# Shaping a minibinder against a PDZ domain

The surface covered by the binder centred on one helix of a PDZ domain-containing protein from Gnathostomata. Along that helix, isoleucine and leucine side chains formed a nonpolar patch bordered by charged and polar residues, with loops and a strand nearby. The binder was a helical miniprotein of 83 residues.

Target sequence: METVEQLVSFHHIQVQLSGGAPWGFTLKGGLEHGEPLIITKIEDGGKAALCKELKVGDELININGSALYGSRQEALILIKGSYRILKVTVRRYIHKT

Starting binder sequence: ESPEERARRLLRRARRILRRFERAGGVDEEGAVRFIRVLYDLIMLHARNFTPEIDALFRRGLRAYARLERLNPAFVERLAENQ

Folding the sequences together gives this model.
Amino acid sequence: METVEQLVSFHHIQVQLSGGAPWGFTLKGGLEHGEPLIITKIEDGGKAALCKELKVGDELININGSALYGSRQEALILIKGSYRILKVTVRRYIHKT
Amino acid sequence: ESPEERARRLLRRARRILRRFERAGGVDEEGAVRFIRVLYDLIMLHARNFTPEIDALFRRGLRAYARLERLNPAFVERLAENQ
Repeated sequence: METVEQLVSFHHIQVQLSGGAPWGFTLKGGLEHGEPLIITKIEDGGKAALCKELKVGDELININGSALYGSRQEALILIKGSYRILKVTVRRYIHKT
Repeated sequence: ESPEERARRLLRRARRILRRFERAGGVDEEGAVRFIRVLYDLIMLHARNFTPEIDALFRRGLRAYARLERLNPAFVERLAENQ
């Protein structure tokens, strides 16, 4: 049996959304809950869906160049403060088979 | 202006806005936009200048946001939906 690290890999994906809110995704978790900050929903037809680069399960780790320490409140402030452009970096786990 | 002086100024501005909301017993849209932008600037400053004082001011900023949440829970729900 190999280690978990040998069975799973992950990618960092940088995505830029344009046009202003609504961006079309929902976050849950965060340090306030002892959990990673995860995209749990992507609205059909929304900007996040149309970019085709974000997926449910992605962990949000950076917004507009600011590394997140897992605070949901921090993430919400940065997202709401983004007028025309929202840049996010997510970490996505890819299962090796 | 040093990063510490700027952080103190940003927090003072955020707290002044919050006190106005508290006195009024509510949150107005224009004030909320300014409050969010001030906190946005403080978060970005913290990201570029990780010193103990700026970290403490940043955390006080997040506590100020929490007080806003208690004052207007509906506003927080709209933020959480990201729409």

Every structure and binding outcome described here was computed rather than measured in an experiment. Each design was built on the best one so far, called the parent, and compared with it. All mutations were in the binder.

## 1. L62->V

L62->V was predicted to impair binding. In the parent, L62 on helix 3 only grazed target Q73 and I77, and the variant could not be placed reliably on the target. Valine is shorter and branches close to the backbone, which may have suited the helix less well. The parent was kept.

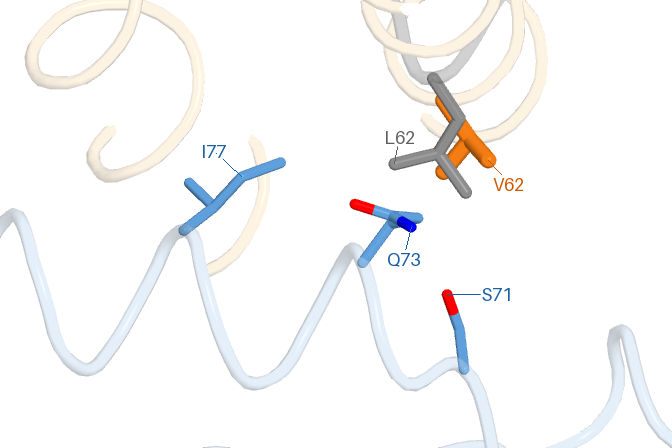
L62->V beside target S71, Q73 and I77, with the old side chain in gray, the new in orange and target residues in blue. In every panel, a dashed line is a polar contact in that particular model; some don't hold up in repeat predictions, and the text doesn't count them.

## 2. I36->L/I43->F/N82->S

Together, I36->L/I43->F/N82->S were predicted to destabilize the complex. On helix 2, I36 had rested against target I77 and K80, and I43 against target E74, I77 and L78, while loop residue N82 had brushed target P22. No dependable arrangement emerged for the variant. Reshaping two side chains over the nonpolar patch may have spoiled the fit, but no mutation could be singled out, and all were dropped.

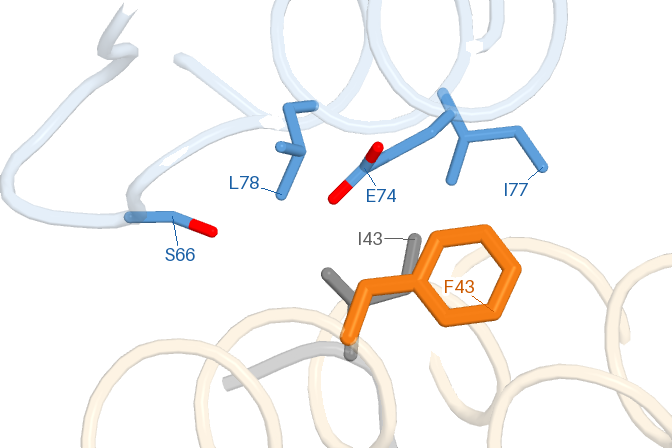
I43->F with target S66, E74, I77 and L78.

## 3. M44->N/Y65->Q/A66->E

Impaired binding was predicted for M44->N/Y65->Q/A66->E, so the parent stood. M44 on helix 2 had covered target L78. On helix 3, Y65 had lain across target Q73 and I77, with A66 at the edge of that glutamine. The new contacts were uncertain, but putting polar groups in place of two large packing side chains plausibly cost nonpolar contact.

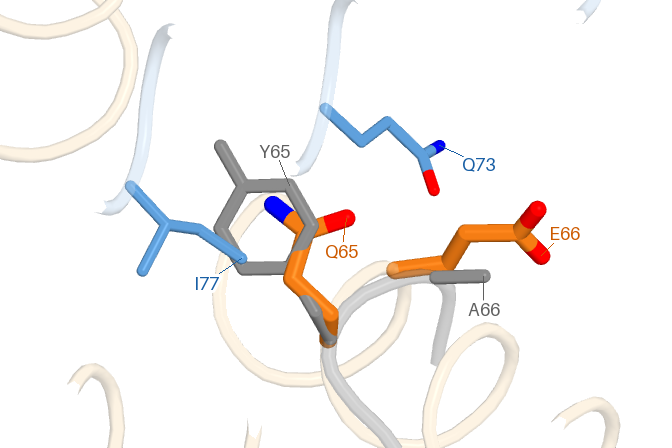
Y65->Q/A66->E with target Q73 and I77.

## 4. R37->M

R37->M was predicted to destabilize the complex and was discarded. From helix 2, R37 had both leaned on target Y83 and hydrogen-bonded to it. Methionine retains a long side chain but lacks arginine's charge and hydrogen-bond donors. That loss may have mattered, although the variant's model was too uncertain to show it.

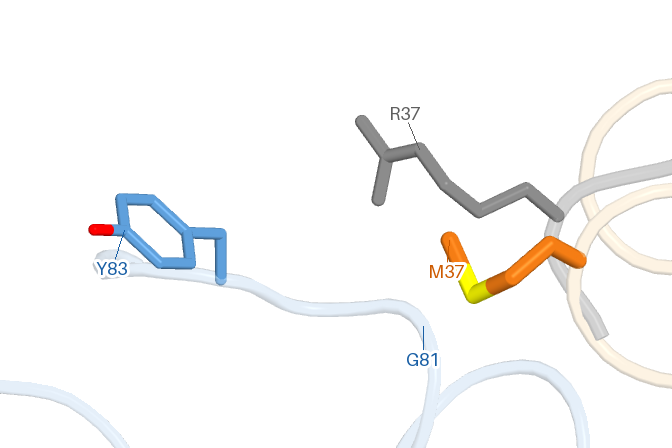
R37->M near target G81 and Y83.

## 5. G31->L

The prediction for G31->L was impaired binding. G31 on helix 2 had no consistent contact with the target, and the variant had no well-defined placement, so contacts did not explain the result. Leucine's bulk might have crowded the binder's own fold. Glycine was retained.

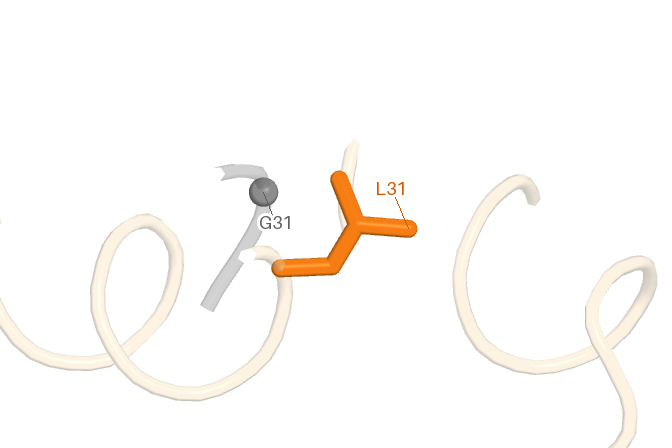
G31->L, with no target residue near enough to draw.

## 6. Y65->F

Y65->F was predicted to stabilize the complex greatly, and this design became the parent. Like the tyrosine, F65 on helix 3 lay against target Q73 and I77. Elsewhere, binder M44 gained contact with target N64 and binder L62 with target E74, while binder R37 lost its hydrogen bond and packing with target Y83.

The mutation removed only a hydroxyl group. Shielding a hydroxyl from water is costly unless it finds a partner, so a fully nonpolar ring probably suited the surface around target I77 better.

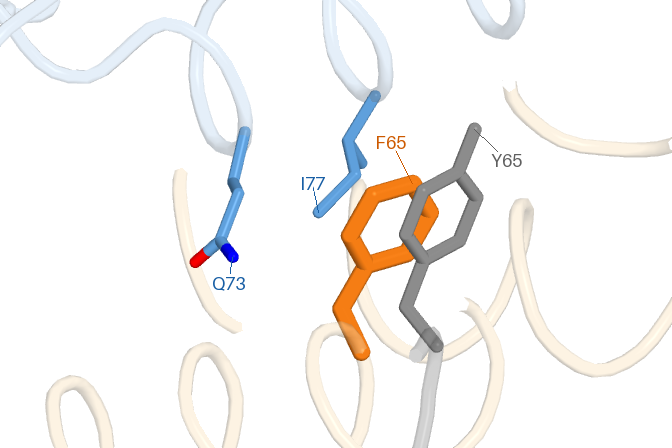
Y65->F beside target Q73 and I77.

## 7. F65->H

F65->H was predicted to impair binding severely. The phenylalanine had covered target Q73 and I77, whereas the histidine variant gave no trustworthy model of the complex. Histidine is also aromatic, but smaller and more polar, which suggested that this site needed a nonpolar surface as well as a ring. F65 stayed.

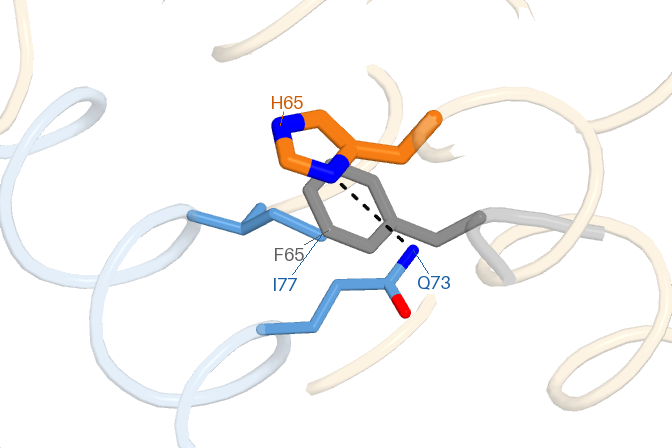
F65->H with target Q73 and I77.

## 8. Y40->F

With Y40->F, the complex was predicted to be strongly destabilized, and tyrosine was kept. Y40 on helix 2 had packed against target L78 and G81 and hydrogen-bonded to target N64. The variant's contacts could not be assigned, but phenylalanine's side chain cannot make that bond. The contrast with binder position 65 suggested that a hydroxyl's value depended on having a partner.

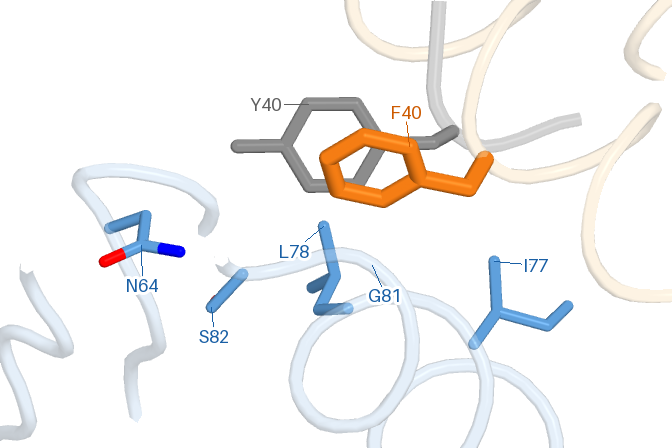
Y40->F among target N64, I77, L78, G81 and S82.

## 9. L79->H

L79->H was predicted to impair binding greatly and was not adopted. L79 on helix 4 had rested against target K80, whose long hydrocarbon stem can support nonpolar packing despite its charged tip. The variant's position on the target was unresolved, but polar histidine was probably a poorer partner for that stem.

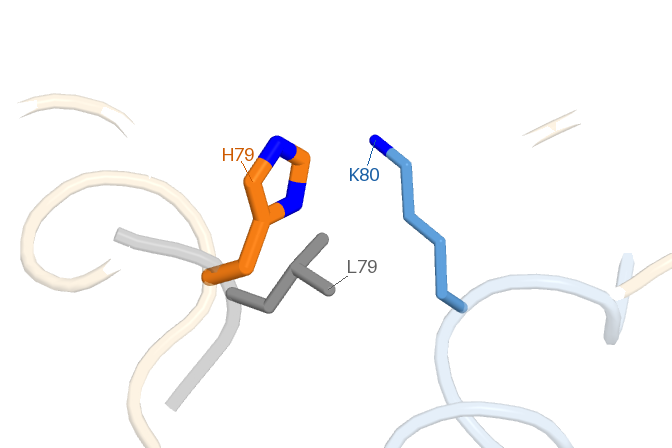
L79->H near target K80, with the variant superimposed on the parent's pose.

## 10. M44->F

A large destabilization of the complex was predicted for M44->F. In this parent, M44 on helix 2 sat against target N64, and the variant yielded no reliable bound arrangement. A rigid ring may have been unable to fit where flexible methionine could. The parent was unchanged.

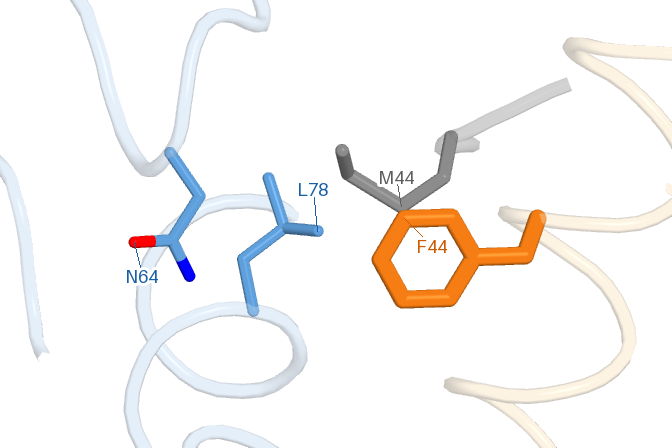
M44->F with target N64 and L78.

## 11. A66->R

A66->R was predicted to impair binding. Alanine on helix 3 had scarcely reached target Q73, and the longer arginine packed against it. However, binder A80 lost its contact with target L76, so the local gain may have come at the expense of seating helix 4. Alanine was kept.

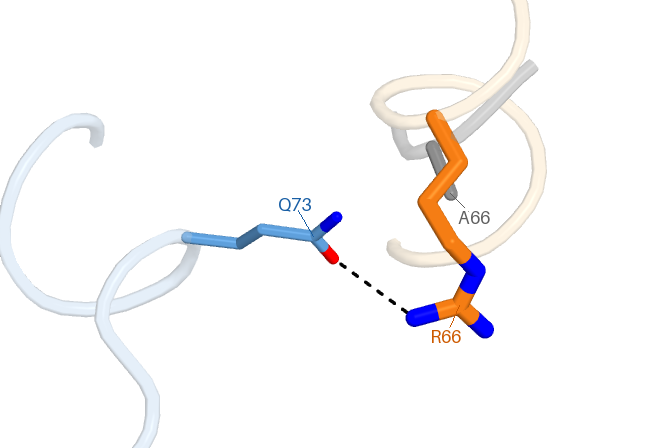
A66->R beside target Q73.

## 12. R37->K/F58->R/Q83->N

R37->K/F58->R/Q83->N was predicted to improve binding, and all three mutations passed into the new parent. On helix 3, F58 had packed against target E74, whereas R58 formed a salt bridge with it. On helix 2, position 37 exchanged a glancing contact with target Y83 for equally light ones with target K80 and G81.

At the binder's end, Q83 had made backbone-to-backbone hydrogen bonds with target W23 and G24 and packed against target F25 and I79. N83 only skimmed target P22, W23 and G24. Meanwhile, binder A80 gained a backbone-to-backbone hydrogen bond with target L27, binder E81 a backbone hydrogen bond to target T26, and binder V33 contact with target K80. The charge pairing and the bonds to the strand plausibly outweighed the losses, but this design did not separate the mutations' contributions.

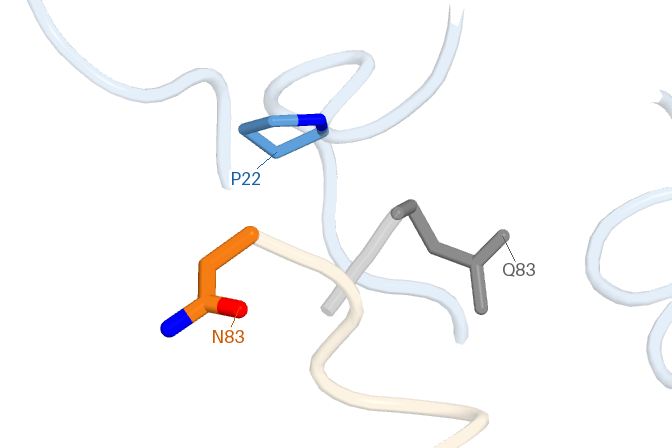
Q83->N near target P22, with the old binder superimposed on the new pose.

## 13. I43->N/F65->N/N83->Y

I43->N/F65->N/N83->Y was predicted to destabilize the complex severely and was set aside. Binder I43 had covered target E74, I77 and L78, and binder F65 target Q73 and I77. Terminal N83 had lightly met the target loop from P22 to G24. No convincing placement was found for the variant. Two small amides probably made a poor cover for the nonpolar patch, although the tyrosine could also have contributed.

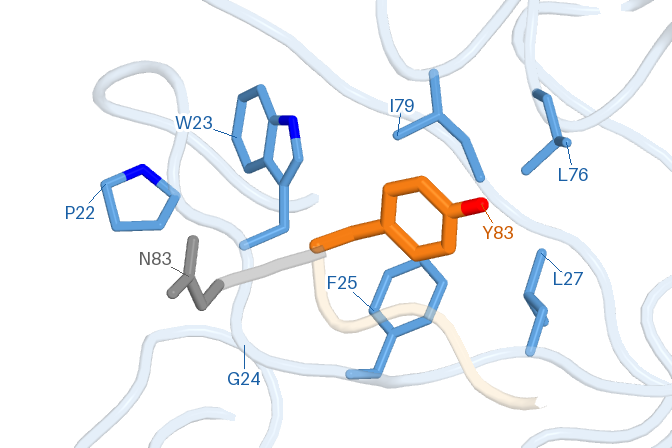
N83->Y with target P22, W23, G24, F25, L27, L76 and I79, the variant overlaid on the parent's pose.

## 14. L79->F

Binding was predicted to be impaired by L79->F, so leucine remained. The ring still lay against target K80, but binder V33 lost contact with that lysine. The salt bridge from binder E77 to target R72 also disappeared, as did the backbone bond between binder A80 and target L27. Taken with the histidine variant, this suggested that leucine's shape positioned helix 4 better than either ring.

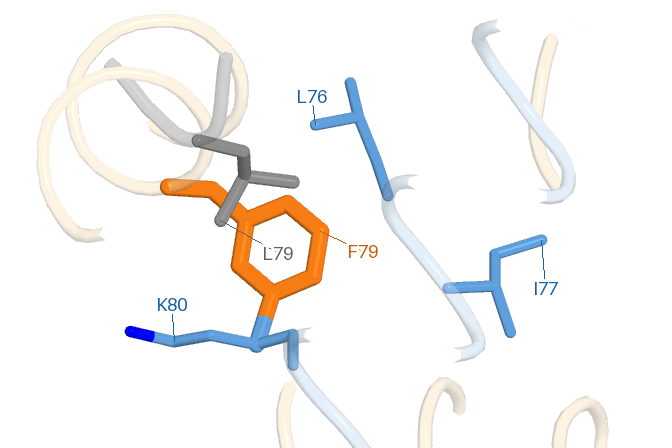
L79->F with target L76, I77 and K80.

## 15. R58->H

R58->H was predicted to destabilize the complex greatly. The salt bridge to target E74 gave way to a hydrogen bond. Binder M44 lost contact with target N64 and L78, and binder A47 with target S66. In exchange, binder L79 reached target L76, while binder N82 met target E43 and made a backbone hydrogen bond to target T26. Histidine is shorter and usually neutral, so arginine's reach and charge probably both mattered. R58 was retained.

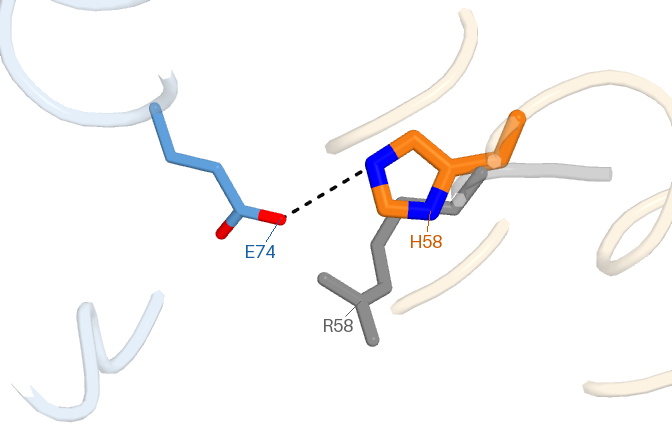
R58->H beside target E74.

## 16. E77->S

E77->S was predicted to impair binding and was dropped. E77 on helix 4 had formed a salt bridge with target R72, whereas serine made no lasting target contact. The backbone bonds from binder A80 and E81 to target L27 and T26 were lost, along with binder V33's contact with target K80. Binder L79 and N82 instead made backbone hydrogen bonds to that lysine. The charge pair may therefore have helped align helix 4 with the target strand.

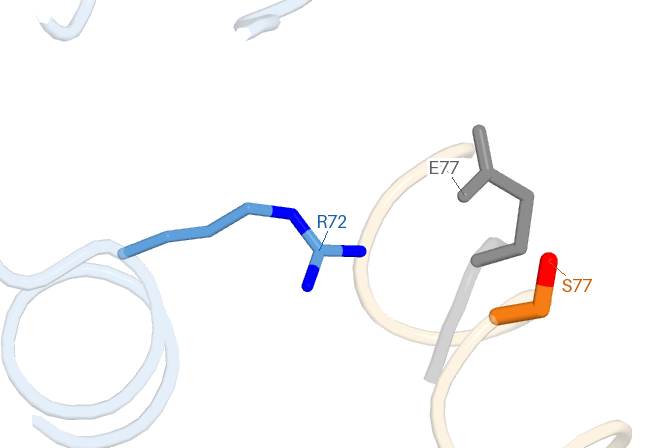
E77->S with target R72.

## 17. A47->Y/E81->W/N82->H

For A47->Y/E81->W/N82->H, the prediction was a strongly destabilized complex, and the parent was kept. On helix 2, Y47 preserved alanine's contact with target S66, packed against target G65 and hydrogen-bonded to its backbone. On helix 4, W81 lay against target L27 and R72, replacing a backbone hydrogen bond to target T26. Binder position 82 shifted its faint contact from target F25 to K80.

Binder E69 gained a hydrogen bond to target Q73, but binder V33 left target K80 and binder A80 lost its backbone bond with target L27. The combined bulk may have pushed the binder's backbone away from the strand.

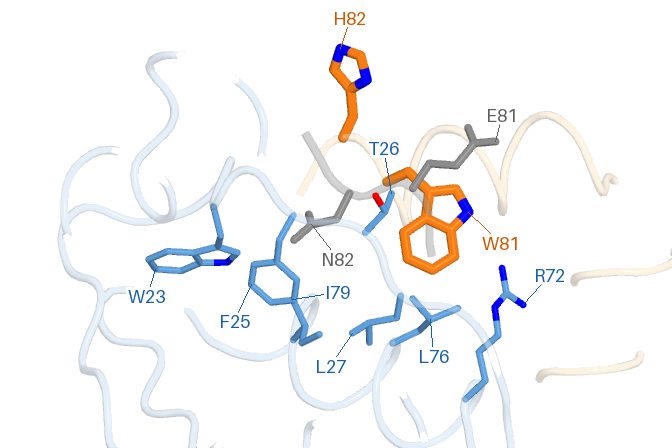
E81->W/N82->H with target W23, F25, T26, L27, R72, L76 and I79.

## 18. I17->L

I17->L was predicted to impair binding greatly and was not carried forward. Neither side chain, on helix 1, made sustained contact with the target. Binder L62 gained a backbone hydrogen bond to target Q73, and binder V33 lost contact with target K80. These shifts did not readily explain so large an effect, which may have arisen from altered packing inside the binder.

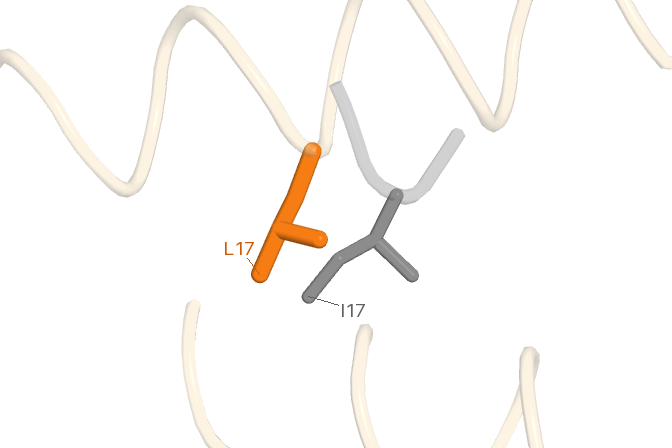
I17->L, with the old binder overlaid on the new pose and no target residue close enough to draw.

## What the target wants from a binder

Design 12 was the best overall. It carried R37->K/F58->R/Y65->F/Q83->N relative to the start and was predicted to improve binding greatly over it, with a confidently modelled interface.

Final binder sequence: ESPEERARRLLRRARRILRRFERAGGVDEEGAVRFIKVLYDLIMLHARNFTPEIDALRRRGLRAFARLERLNPAFVERLAENN

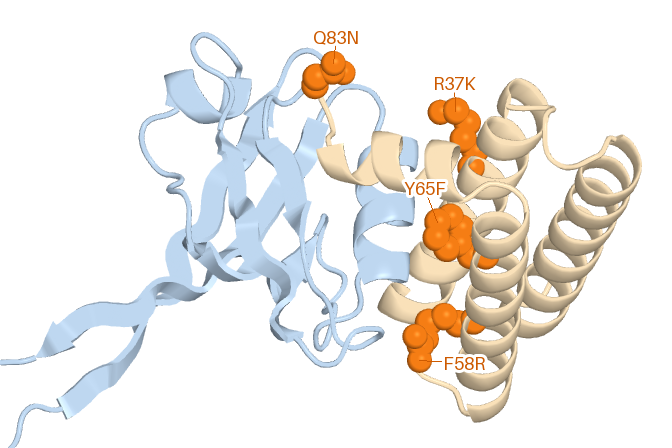
The final complex, with the target in pale blue, the binder in pale orange and side chains that differ from the start as orange spheres.

The predictions favored a nonpolar cover for target I77 and L78, supplied by binder I36, L39, I43, M44 and F65. They preferred phenylalanine at position 65, flexible methionine at 44, and tyrosine at 40, where the hydroxyl could reach target N64. Binder V33, I36 and L79 lay against target K80, with leucine preferred at 79.

Around that patch, the favored design paired binder R58 with target E74 and binder E77 with target R72, and made backbone hydrogen bonds from binder A80 and E81 to target L27 and T26. The predictions argued against polar replacements over the nonpolar patch, rings at binder positions 44 and 79, and removal of either salt bridge. They also discouraged adding bulk merely to gain contacts, or assuming that binder positions away from the interface, such as 17 and 31, were free to change.